The target is Immunity protein 42 from Pseudomonas: MIFGDPHNFAILIQCFPEWGDSTSKNGIFHFCIDGFFLPEEIKTSTLWVDVYSLLDNSNPLYVFQDDKDIFEKDAKSAFIHMLGMISPELIGEDESEEFEQSYRFQASTENINDSGYAVFAVSDNDLVRVLGARHSKLQQDGGGGCHWERVVSFDVKEAYIEKDKIIGVLAGVRNYYSSI

The starting binder is a nanobody (VHH): EVQLLESGGGLVQPGGSLRLSCAASGRTSSLGAMGWFRQAPGKGREFVATIRLDNDNPYYGDSVKGRFTISRDNSKNTAYLQMNSLRAEDTAVYYCAAARKGTRFIFSEHRYAYWGQGTQVTVSS

Predicted structure:
């Protein structure tokens, strides 16, 4: 099921009963921003994790967070700024002694975050700006292990959406999850 | 440093109830969430329930939602897991866990800095 306009902003949530059992609902969960899926890859997701991450008071798609200065930055600068609020290391910077971590604008779910993607939302008046990109890639070590490697040049996707349309998208996701 | 002390495990018949307790000691003001994970034989740790300590918002995994209730007592730094309508599939070692303040995501085991020793829950007819 896709909720919203996939050419602008939408959420894809789909349960596959054969991937789970009577006690677990597994499937796929993606943001769709400017016609691109985030994450790009198909990966099995535990859907209650995505829904609870999305429909949470700390999520800026659920409780809007206004900031005109960030809202007006160019897309790459806005993304870098908000990613740096979570971790200076993810933007290639050292953490200062004064650094205080903030997730104020993080719209992502725990599953999407753990896939090496970040999705942010910032609002001004009736509009919400959603930005998303891959910030890290999982690379295989020669010894069979893995490590995360930082992305140096972000390919930022963005969309502008009215607040009332986002409310409708989230209601659709809630109702879909309740029905499955 | 924070230490977690679990209690309340045991053997119960299907449809029965148990109540787990987890008492935190040490630098408990540094904690942002407390909860439980469980591990059945041959399986990884599964998220069961957690409660955010700043607002008492509870969260439940799908396999236990509607049957388990998490709560806490601020004055005792203790979290409780009331487990009702127990099933054979609930048989596992239950681990209390705690996350530091500022932890945004709380559904995966790697988000939790502090762990109890575990208590066995066995549901058998």
């Amino acid at each position: 099921m896709i909720f919203g306009d996939p050419h602008n902003f939408a959420i894809l949530i789909q349960c596959f009963p054969e991937w789970g059992d009577s006690t677990s609902k597994n499937g796929i969960f993606h943001f769709c921003i400017d016609g691109f899926f985030l994450p790009e890859e198909i990966k099995t997701s535990t859907l209650w994790v995505d829904v609870y991450s999305l429909l949470d008071n700390s999520n800026p798609l659920y409780v809007f967070q206004d900031d005109k200065d960030i809202f007006e930055k160019d897309a790459k600068s806005a993304f870098i700024h908000m990613l740096g609020m979570i971790s200076p290391e993810l933007i290639g910077e050292d953490e200062s002694e004064e650094f205080e971590q903030s997730y104020r604008f993080q719209a992502s779910t725990e599953n999407i975050n753990d896939s090496g993607y970040a999705v942010f939302a910032v609002s001004d008046n009736d509009l919400v700006r959603v930005l998303g990109a891959r910030h890290s890639k999982l690379q295989q070590d020669g010894g069979g292990g893995c490590h995360w490697e930082r992305v140096v040049s972000f390919d930022v996707k963005e969309a502008y959406i009215e607040k009332d349309k986002i409310i409708g998208v989230l209601a659709g996701v809630r109702n879909y999850y309740s029905s499955i | 440093e924070v230490q977690l002390l679990e209690s309340g495990g045991g053997l119960v018949q299907p449809g029965g109830s148990l109540r787990l307790s987890c008492a935190a000691s040490g630098r408990t003001s540094s904690l942002g969430a407390m909860g439980w994970f469980r591990q059945a034989p041959g399986k990884g740790r599964e998220f069961v329930a957690t409660i955010r300590l700043d607002n008492d918002n509870p969260y439940y995994g799908d396999s236990v939602k509607g049957r388990f209730t998490i709560s806490r007592d601020n004055s005792k730094n203790t979290a409780y897991l009331q487990m009702n309508s127990l099933r054979a599939e609930d048989t596992a070692v239950y681990y209390c866990a705690a996350a530091r303040k500022g932890t945004r995501f709380i559904f995966s085991e790697h988000r939790y800095a502090y762990w109890g020793q575990g208590t066995q829950v066995t549901v058998s007819s």

Residues are numbered sequentially along each chain, not by an antibody scheme. The site on the target combines helical residues (Trp48, Val49, Tyr52, Ser53, Glu110, Asn113, Asp114 and Tyr177) with loop residues that include Asp56, Ser58, Tyr103, Gln106 and Thr109. The nanobody meets it with CDR3 residues 104 to 108 and 111, and with Tyr59 of CDR2. Its framework also takes part: Phe47 and Asp62 rest against target Trp48, while Asp62 and Lys65 hydrogen-bond to target Tyr177 and Tyr52, respectively. All structures and effects described here come from computation, not experiment.

Carrying Ala99Thr and Ile106Arg, both in CDR3, the binder is predicted to attach to the target less firmly than the starting design. Position 99 makes no lasting contact with the target before or after. Arg106 keeps the backbone hydrogen bond that isoleucine makes to target Glu110 and adds a salt bridge to target Asp56. That looks favorable, so the contacts do not explain the decline, and neither change can be singled out. The starting design remains the running best.

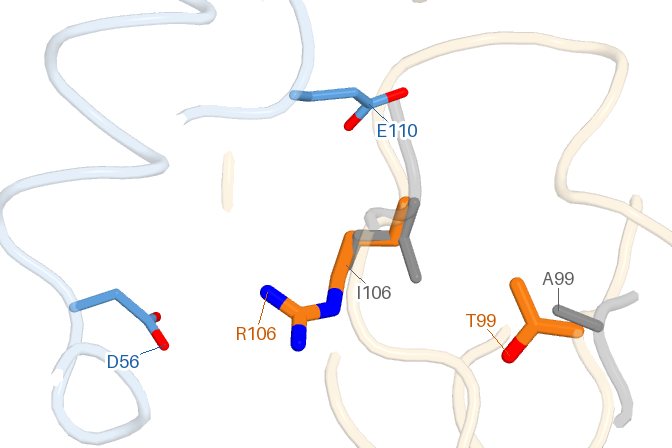
Ile106Arg and Ala99Thr with target Asp56 and Glu110, showing old side chains in gray, new ones in orange and target residues in blue. Dashes in these pictures mark polar contacts in a single prediction; the discussion ignores those that don't recur across predictions.

Computed for Arg104Tyr with Phe105Trp: much tighter binding to the target. In CDR3, Arg104 lies against target Ser58 and Tyr103 and hydrogen-bonds to the backbone of Gln106. Tyrosine lies against all three and hydrogen-bonds to Ser58 and Gln106. Trp105 touches the same target residues as the phenylalanine, namely Gln106, Thr109, Glu110 and Asn113. Broad rings with a polar group plausibly suit this polar surface, although the two contributions cannot be separated. Both changes are carried forward in the new running best.

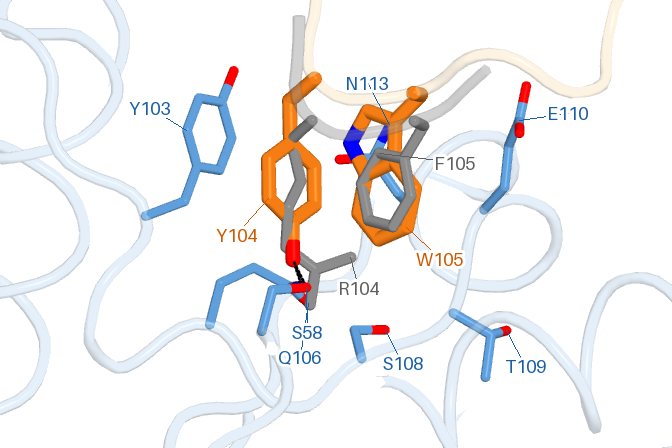
Arg104Tyr and Phe105Trp among target Ser58, Tyr103, Gln106, Thr109, Glu110 and Asn113.

Following Trp105Asn, the binder is expected to bind far less tightly than the running best. Asparagine can form hydrogen bonds but has little of the surface that the indole spreads over the target from Gln106 to Asn113. The design cannot be placed reliably on the target, so its new contacts are unknown. Trp105 stays.

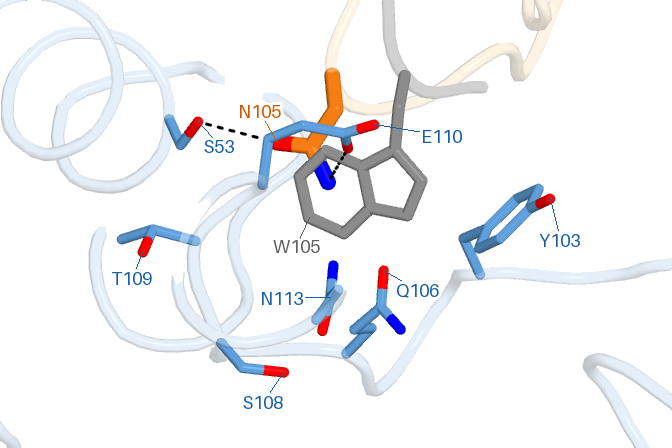
Trp105Asn beside target residues including Gln106, Thr109, Glu110 and Asn113.

With Trp105Gln, the binder is predicted to attach much less firmly. Glutamine reaches farther than asparagine and, like tryptophan, has a side-chain NH, yet no dependable arrangement of the complex emerges. A flexible amide seems a poor substitute for a rigid ring against target Thr109 and Asn113, and the change is dropped.

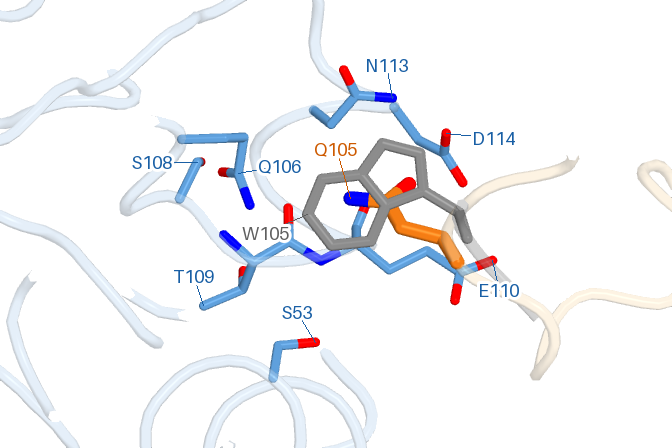
Trp105Gln laid onto the earlier design's pose, near target Gln106, Thr109, Glu110 and Asn113.

Computed for Trp105Ser: far weaker binding. The binder's position is again uncertain. A short hydroxyl side chain presumably cannot span the stretch of target that the indole covers, however polar that stretch is. The running best is unchanged.

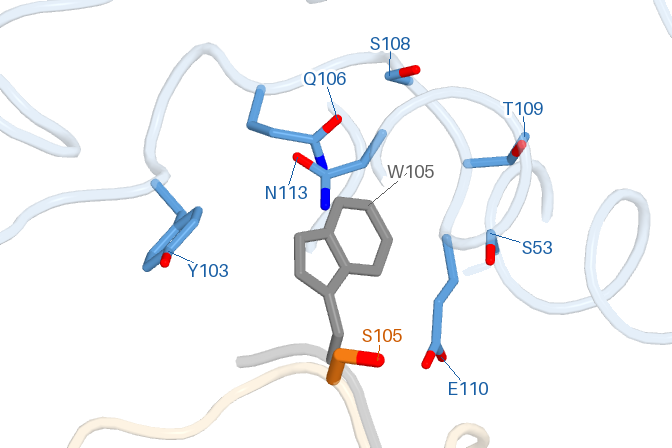
Trp105Ser superimposed on the earlier design's pose, with target Gln106, Thr109, Glu110 and Asn113.

After Tyr59Leu in CDR2, the binder is expected to hold the target much less tightly. Tyr59 hydrogen-bonds to target Asp56, which a leucine side chain cannot do. Loss of that bond is a reasonable explanation, but the ring goes too, and the modelled complex is too uncertain to tell the two apart. Tyr59 is kept.

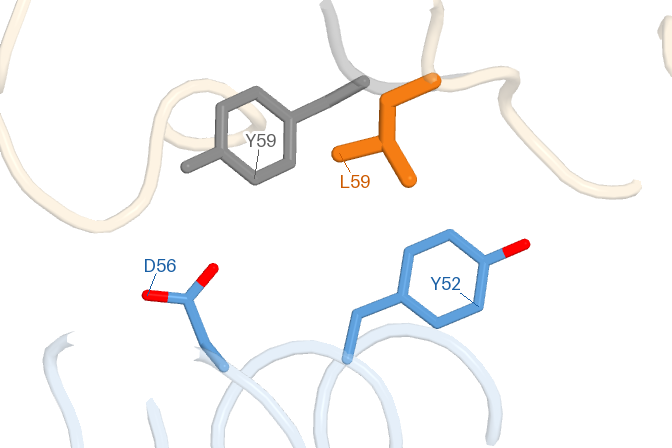
Tyr59Leu next to target Tyr52 and Asp56.

Carrying Tyr104Gln and Phe107Gln, the binder is predicted to attach far less firmly. In the running best, Tyr104 hydrogen-bonds to target Ser58 and Gln106. Phe107 nestles against target Trp48, Val49, Tyr52 and Glu110, with its backbone bonded to Glu110. The new design has no trustworthy placement. An amide is probably a poor match for the largely hydrophobic patch around Phe107, but either change could be responsible, and neither is retained.

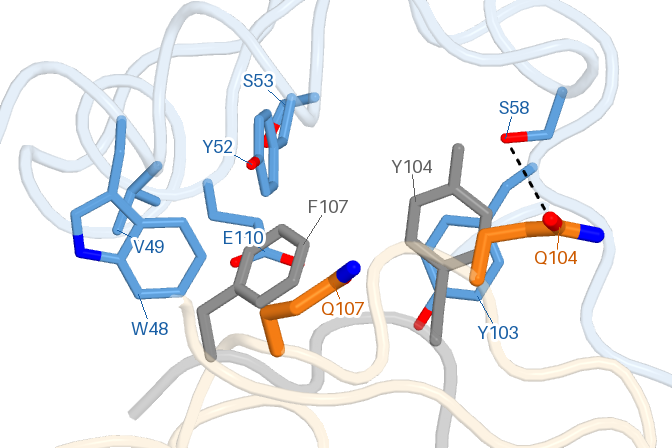
Tyr104Gln and Phe107Gln with target Trp48, Val49, Tyr52, Ser58, Tyr103 and Glu110.

The computed result for Trp105Ala is much weaker binding. Only a methyl group remains of the side chain that covers target Gln106, Thr109, Glu110 and Asn113, and the binder finds no well-defined position. Since a small nonpolar residue fares poorly just as the polar ones do, the likely common cause is loss of the large ring. Tryptophan is retained.

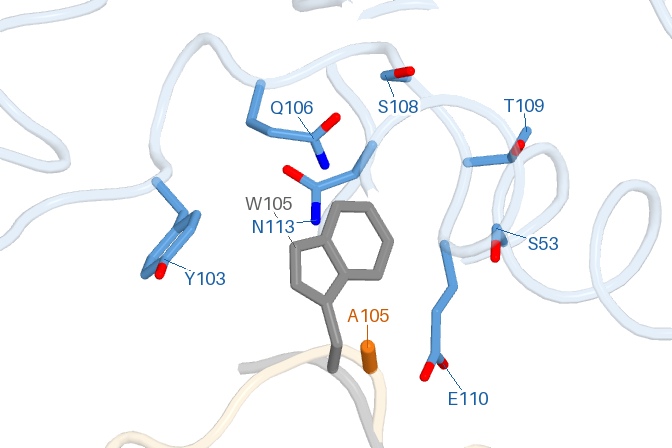
Trp105Ala overlaid on the earlier design's pose, beside target Gln106, Thr109, Glu110 and Asn113.

Following Ser108Met and His110Tyr in CDR3, the binder is expected to bind much less tightly. Binder Ser108 hydrogen-bonds to target Glu110 through both backbone and side chain, whereas methionine only leans on Val49 and Glu110. Binder His110 just grazes target Asp114, while tyrosine touches and hydrogen-bonds to Glu110.

Contacts shift elsewhere as well. Binder Phe47 and Asp62 pick up target Tyr52, and Phe107 picks up target Ser53. Meanwhile binder Asp62 leaves target Trp48, Ser63 leaves target Thr23, and Tyr104 loses its hydrogen bond to target Gln106. The bulkier pair may push the binder into a poorer fit, and both changes are discarded.

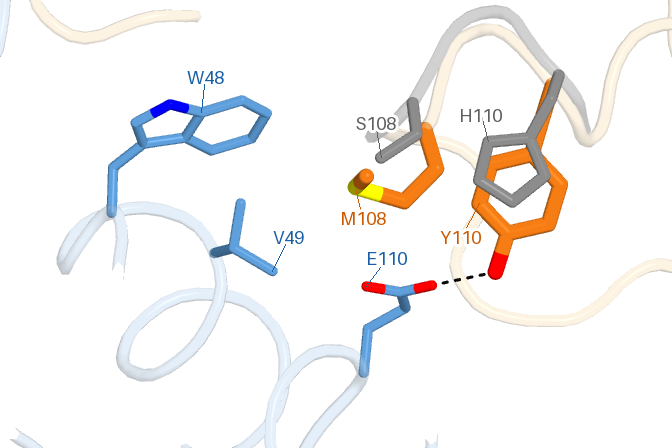
Ser108Met and His110Tyr near target Trp48, Val49 and Glu110, with the old binder laid onto the new pose.

With Ile106His and Phe107Leu, predicted attachment is far less firm. Both original residues make backbone hydrogen bonds to target Glu110, and the new model is too unreliable to show whether these survive. Leucine is hydrophobic but lacks the flat face that phenylalanine offers target Trp48 and Tyr52. That may matter, though the histidine could also contribute. The running best stands.

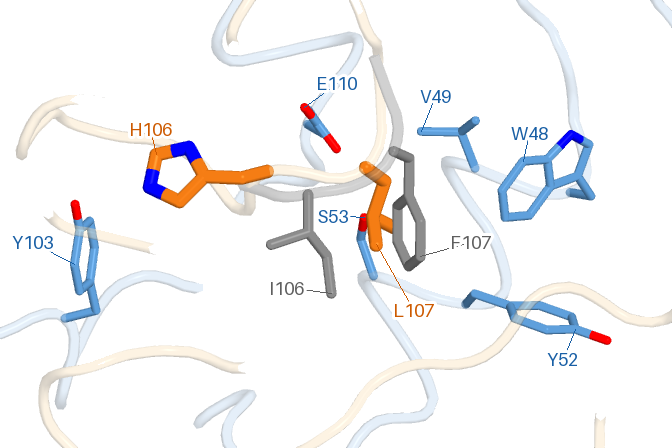
Ile106His and Phe107Leu with target residues including Trp48, Val49, Tyr52 and Glu110.

Computed for Ile106Val: tighter binding to the target. Valine is one carbon smaller, keeps the branch at the beta carbon and makes the same backbone hydrogen bond to target Glu110. Elsewhere, binder Asp62 gains contact with target Tyr52, and binder Ser63 loses contact with target Thr23. The local contacts do not explain the gain, though a smaller side chain may let the loop settle more easily. Val106 joins Tyr104 and Trp105 in the running best.

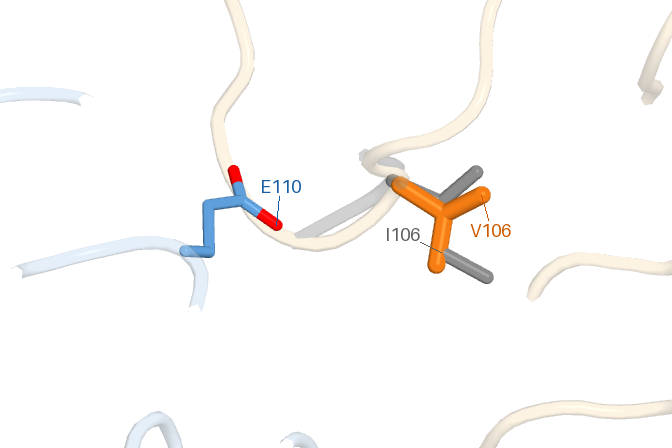
Ile106Val beside target Glu110.

Following Trp105Phe and Ser108Leu, the binder is predicted to bind far less tightly. The ring facing target Gln106 and Asn113 shrinks, the small serine beside target Glu110 gives way to a bulky hydrocarbon, and no reliable complex results. Phe105 does engage the target in the starting design, which casts some suspicion on the leucine, but this design does not isolate it. Neither change is carried forward.

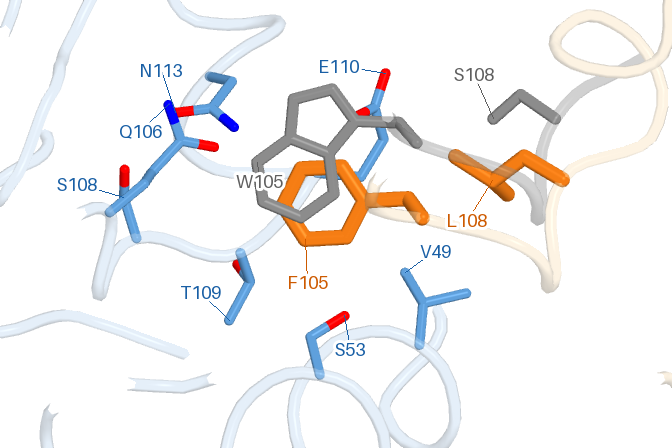
Trp105Phe and Ser108Leu among target Val49, Gln106, Thr109, Glu110 and Asn113.

Carrying Val106Tyr, the binder is expected to attach less firmly. The backbone hydrogen bond to target Glu110 persists, but the neighbors rearrange. Binder Trp105 trades target Gln106 and Thr109 for Ser53 and Asp56, binder Thr103 gains a backbone hydrogen bond to target Tyr103, and binder Asp62 loses contact with target Tyr52. A large ring at 106 appears to act indirectly, by displacing the tryptophan. Valine stays.

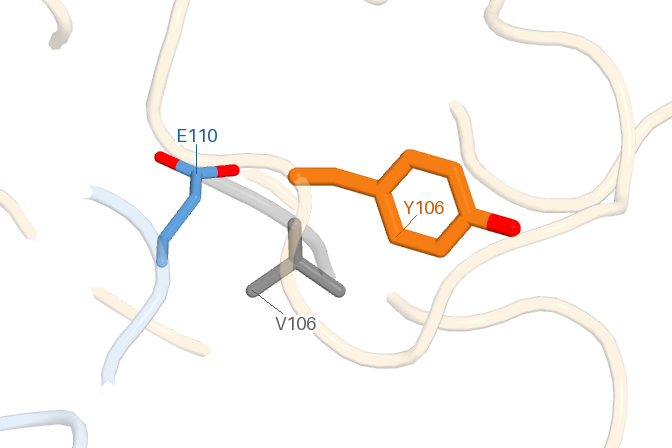
Val106Tyr beside target Glu110.

Computed for Arg111Tyr in CDR3: tighter binding. Arginine forms salt bridges with target Glu110 and Asp114. Tyrosine gives these up, rests against Glu110 and hydrogen-bonds to target Asn113 and Asp114. Salt bridges at a protein surface often yield little once the cost of shedding water is paid, so packing combined with neutral hydrogen bonds may serve better even on an acidic patch. This design becomes the running best.

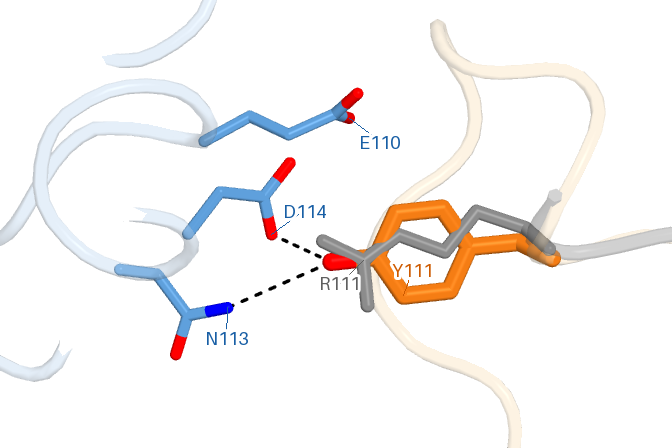
Arg111Tyr with target Glu110, Asn113 and Asp114.

After Tyr104Leu and Tyr111Phe, the binder is expected to bind much less tightly. Neither new side chain can make the hydrogen bonds of the tyrosine it replaces, to target Ser58 and Gln106 from position 104 or to target Asn113 and Asp114 from position 111. The hydroxyls may therefore matter, but the binder's placement is unresolved and position 104 also loses its ring. Both tyrosines are kept.

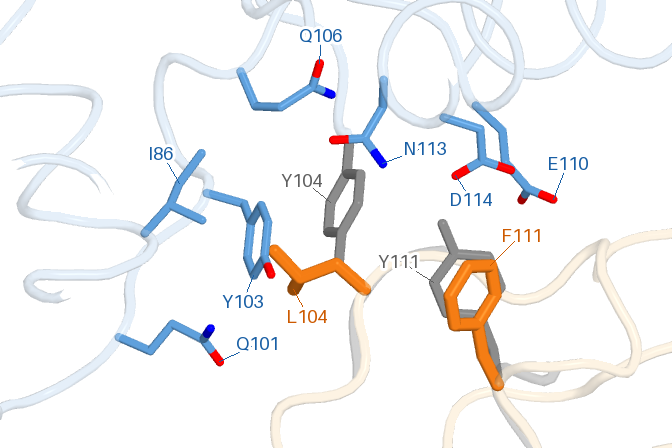
Tyr104Leu and Tyr111Phe laid onto the earlier design's pose, with target Tyr103, Gln106, Glu110, Asn113 and Asp114.

With Phe107Asn, the binder is predicted to attach far less firmly. Its contacts cannot be read with any confidence, but this single change shows that position 107 matters in its own right. A small amide presumably leaves target Trp48, Val49 and Tyr52 without a hydrophobic partner. Phe107 remains.

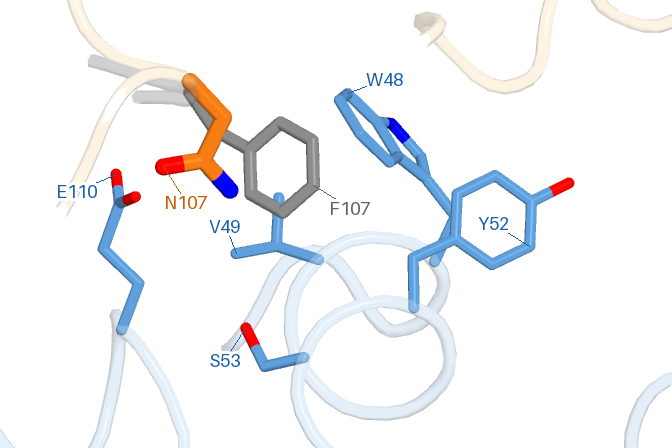
Phe107Asn superimposed on the earlier design's pose, near target Trp48, Val49, Tyr52, Ser53 and Glu110.

Computed for Val106Tyr with Tyr111His: much weaker binding. Tyr106 now only brushes target Glu110, without valine's backbone hydrogen bond. His111 hardly reaches target Glu110 and Asp114 and loses the tyrosine's hydrogen bonds. Binder Trp105 again moves from target Gln106 and Thr109 to Ser53 and Asp56, and binder Tyr104 loses its bond to target Ser58. Val106Tyr is already unfavorable alone, and the shorter histidine probably adds to the cost. The running best is unchanged.

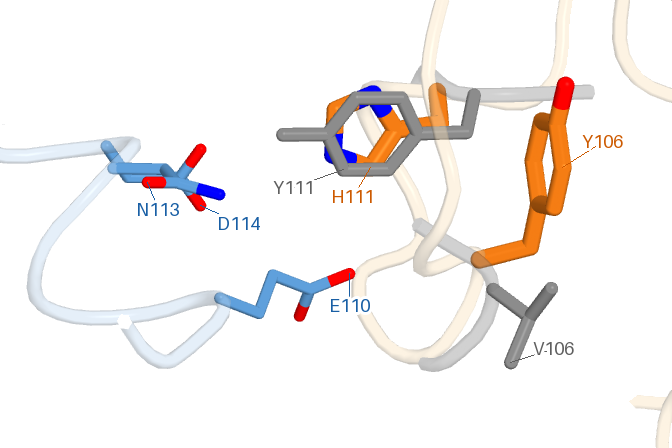
Val106Tyr and Tyr111His with target Glu110, Asn113 and Asp114.

Following Phe107Ile, the binder is predicted to bind far less tightly. Isoleucine still touches target Trp48, Val49 and Glu110 and keeps the backbone hydrogen bond, but it no longer reaches Tyr52. Packing is also lost between binder Tyr59 and target Asp56, and between binder Asp62 and target Tyr52 and Tyr177. Hydrophobicity alone seems insufficient here, with the ring's reach and shape helping to seat the surrounding interface. The change is dropped.

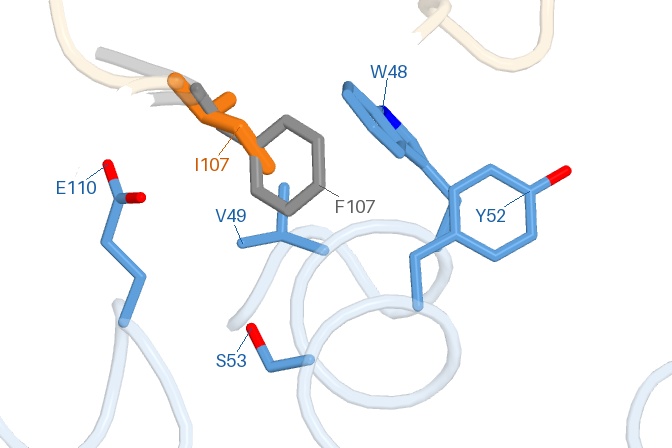
Phe107Ile among target Trp48, Val49, Tyr52, Ser53 and Glu110.

The best design overall carries Arg104Tyr, Phe105Trp, Ile106Val and Arg111Tyr: EVQLLESGGGLVQPGGSLRLSCAASGRTSSLGAMGWFRQAPGKGREFVATIRLDNDNPYYGDSVKGRFTISRDNSKNTAYLQMNSLRAEDTAVYYCAAARKGTYWVFSEHYYAYWGQGTQVTVSS

It is predicted to bind far more tightly than the starting nanobody, and its interface is modelled with confidence.

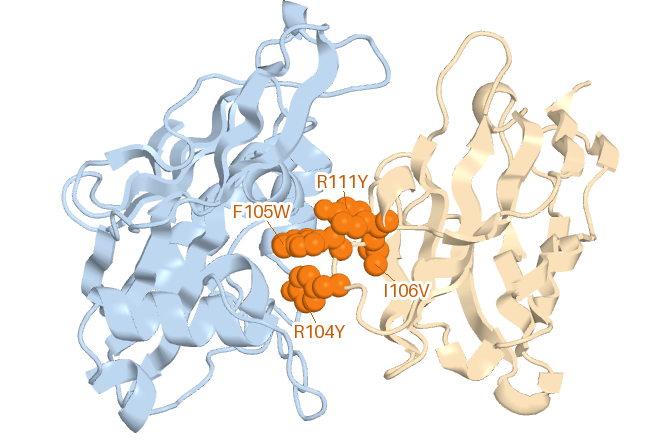
The whole final complex, with the target in pale blue, the binder in pale orange and the side chains that differ from the start as orange spheres.

Against this target, the predictions favor an aromatic CDR3 arranged around target Glu110, which takes backbone hydrogen bonds from binder residues 106 to 108. Single changes give the clearest support to tryptophan at 105, covering target Gln106, Thr109, Glu110 and Asn113, and to phenylalanine at 107, against target Trp48, Val49 and Tyr52. They also favor tyrosine over leucine at 59, facing target Asp56, and tyrosine over arginine at 111, facing target Asn113 and Asp114. Position 106 does best with a compact residue such as valine. Binder Tyr104 and Ser108 belong to the favored design too, although the evidence for them comes only from paired changes.

The predictions disfavor smaller, nonaromatic side chains at 105 and 107, bulk at 106 and probably at 108, and replacing the interface tyrosines with residues that cannot make their hydrogen bonds. They also caution against choosing a positive charge simply because the site is acidic, since a salt bridge here is no guarantee of tighter predicted binding.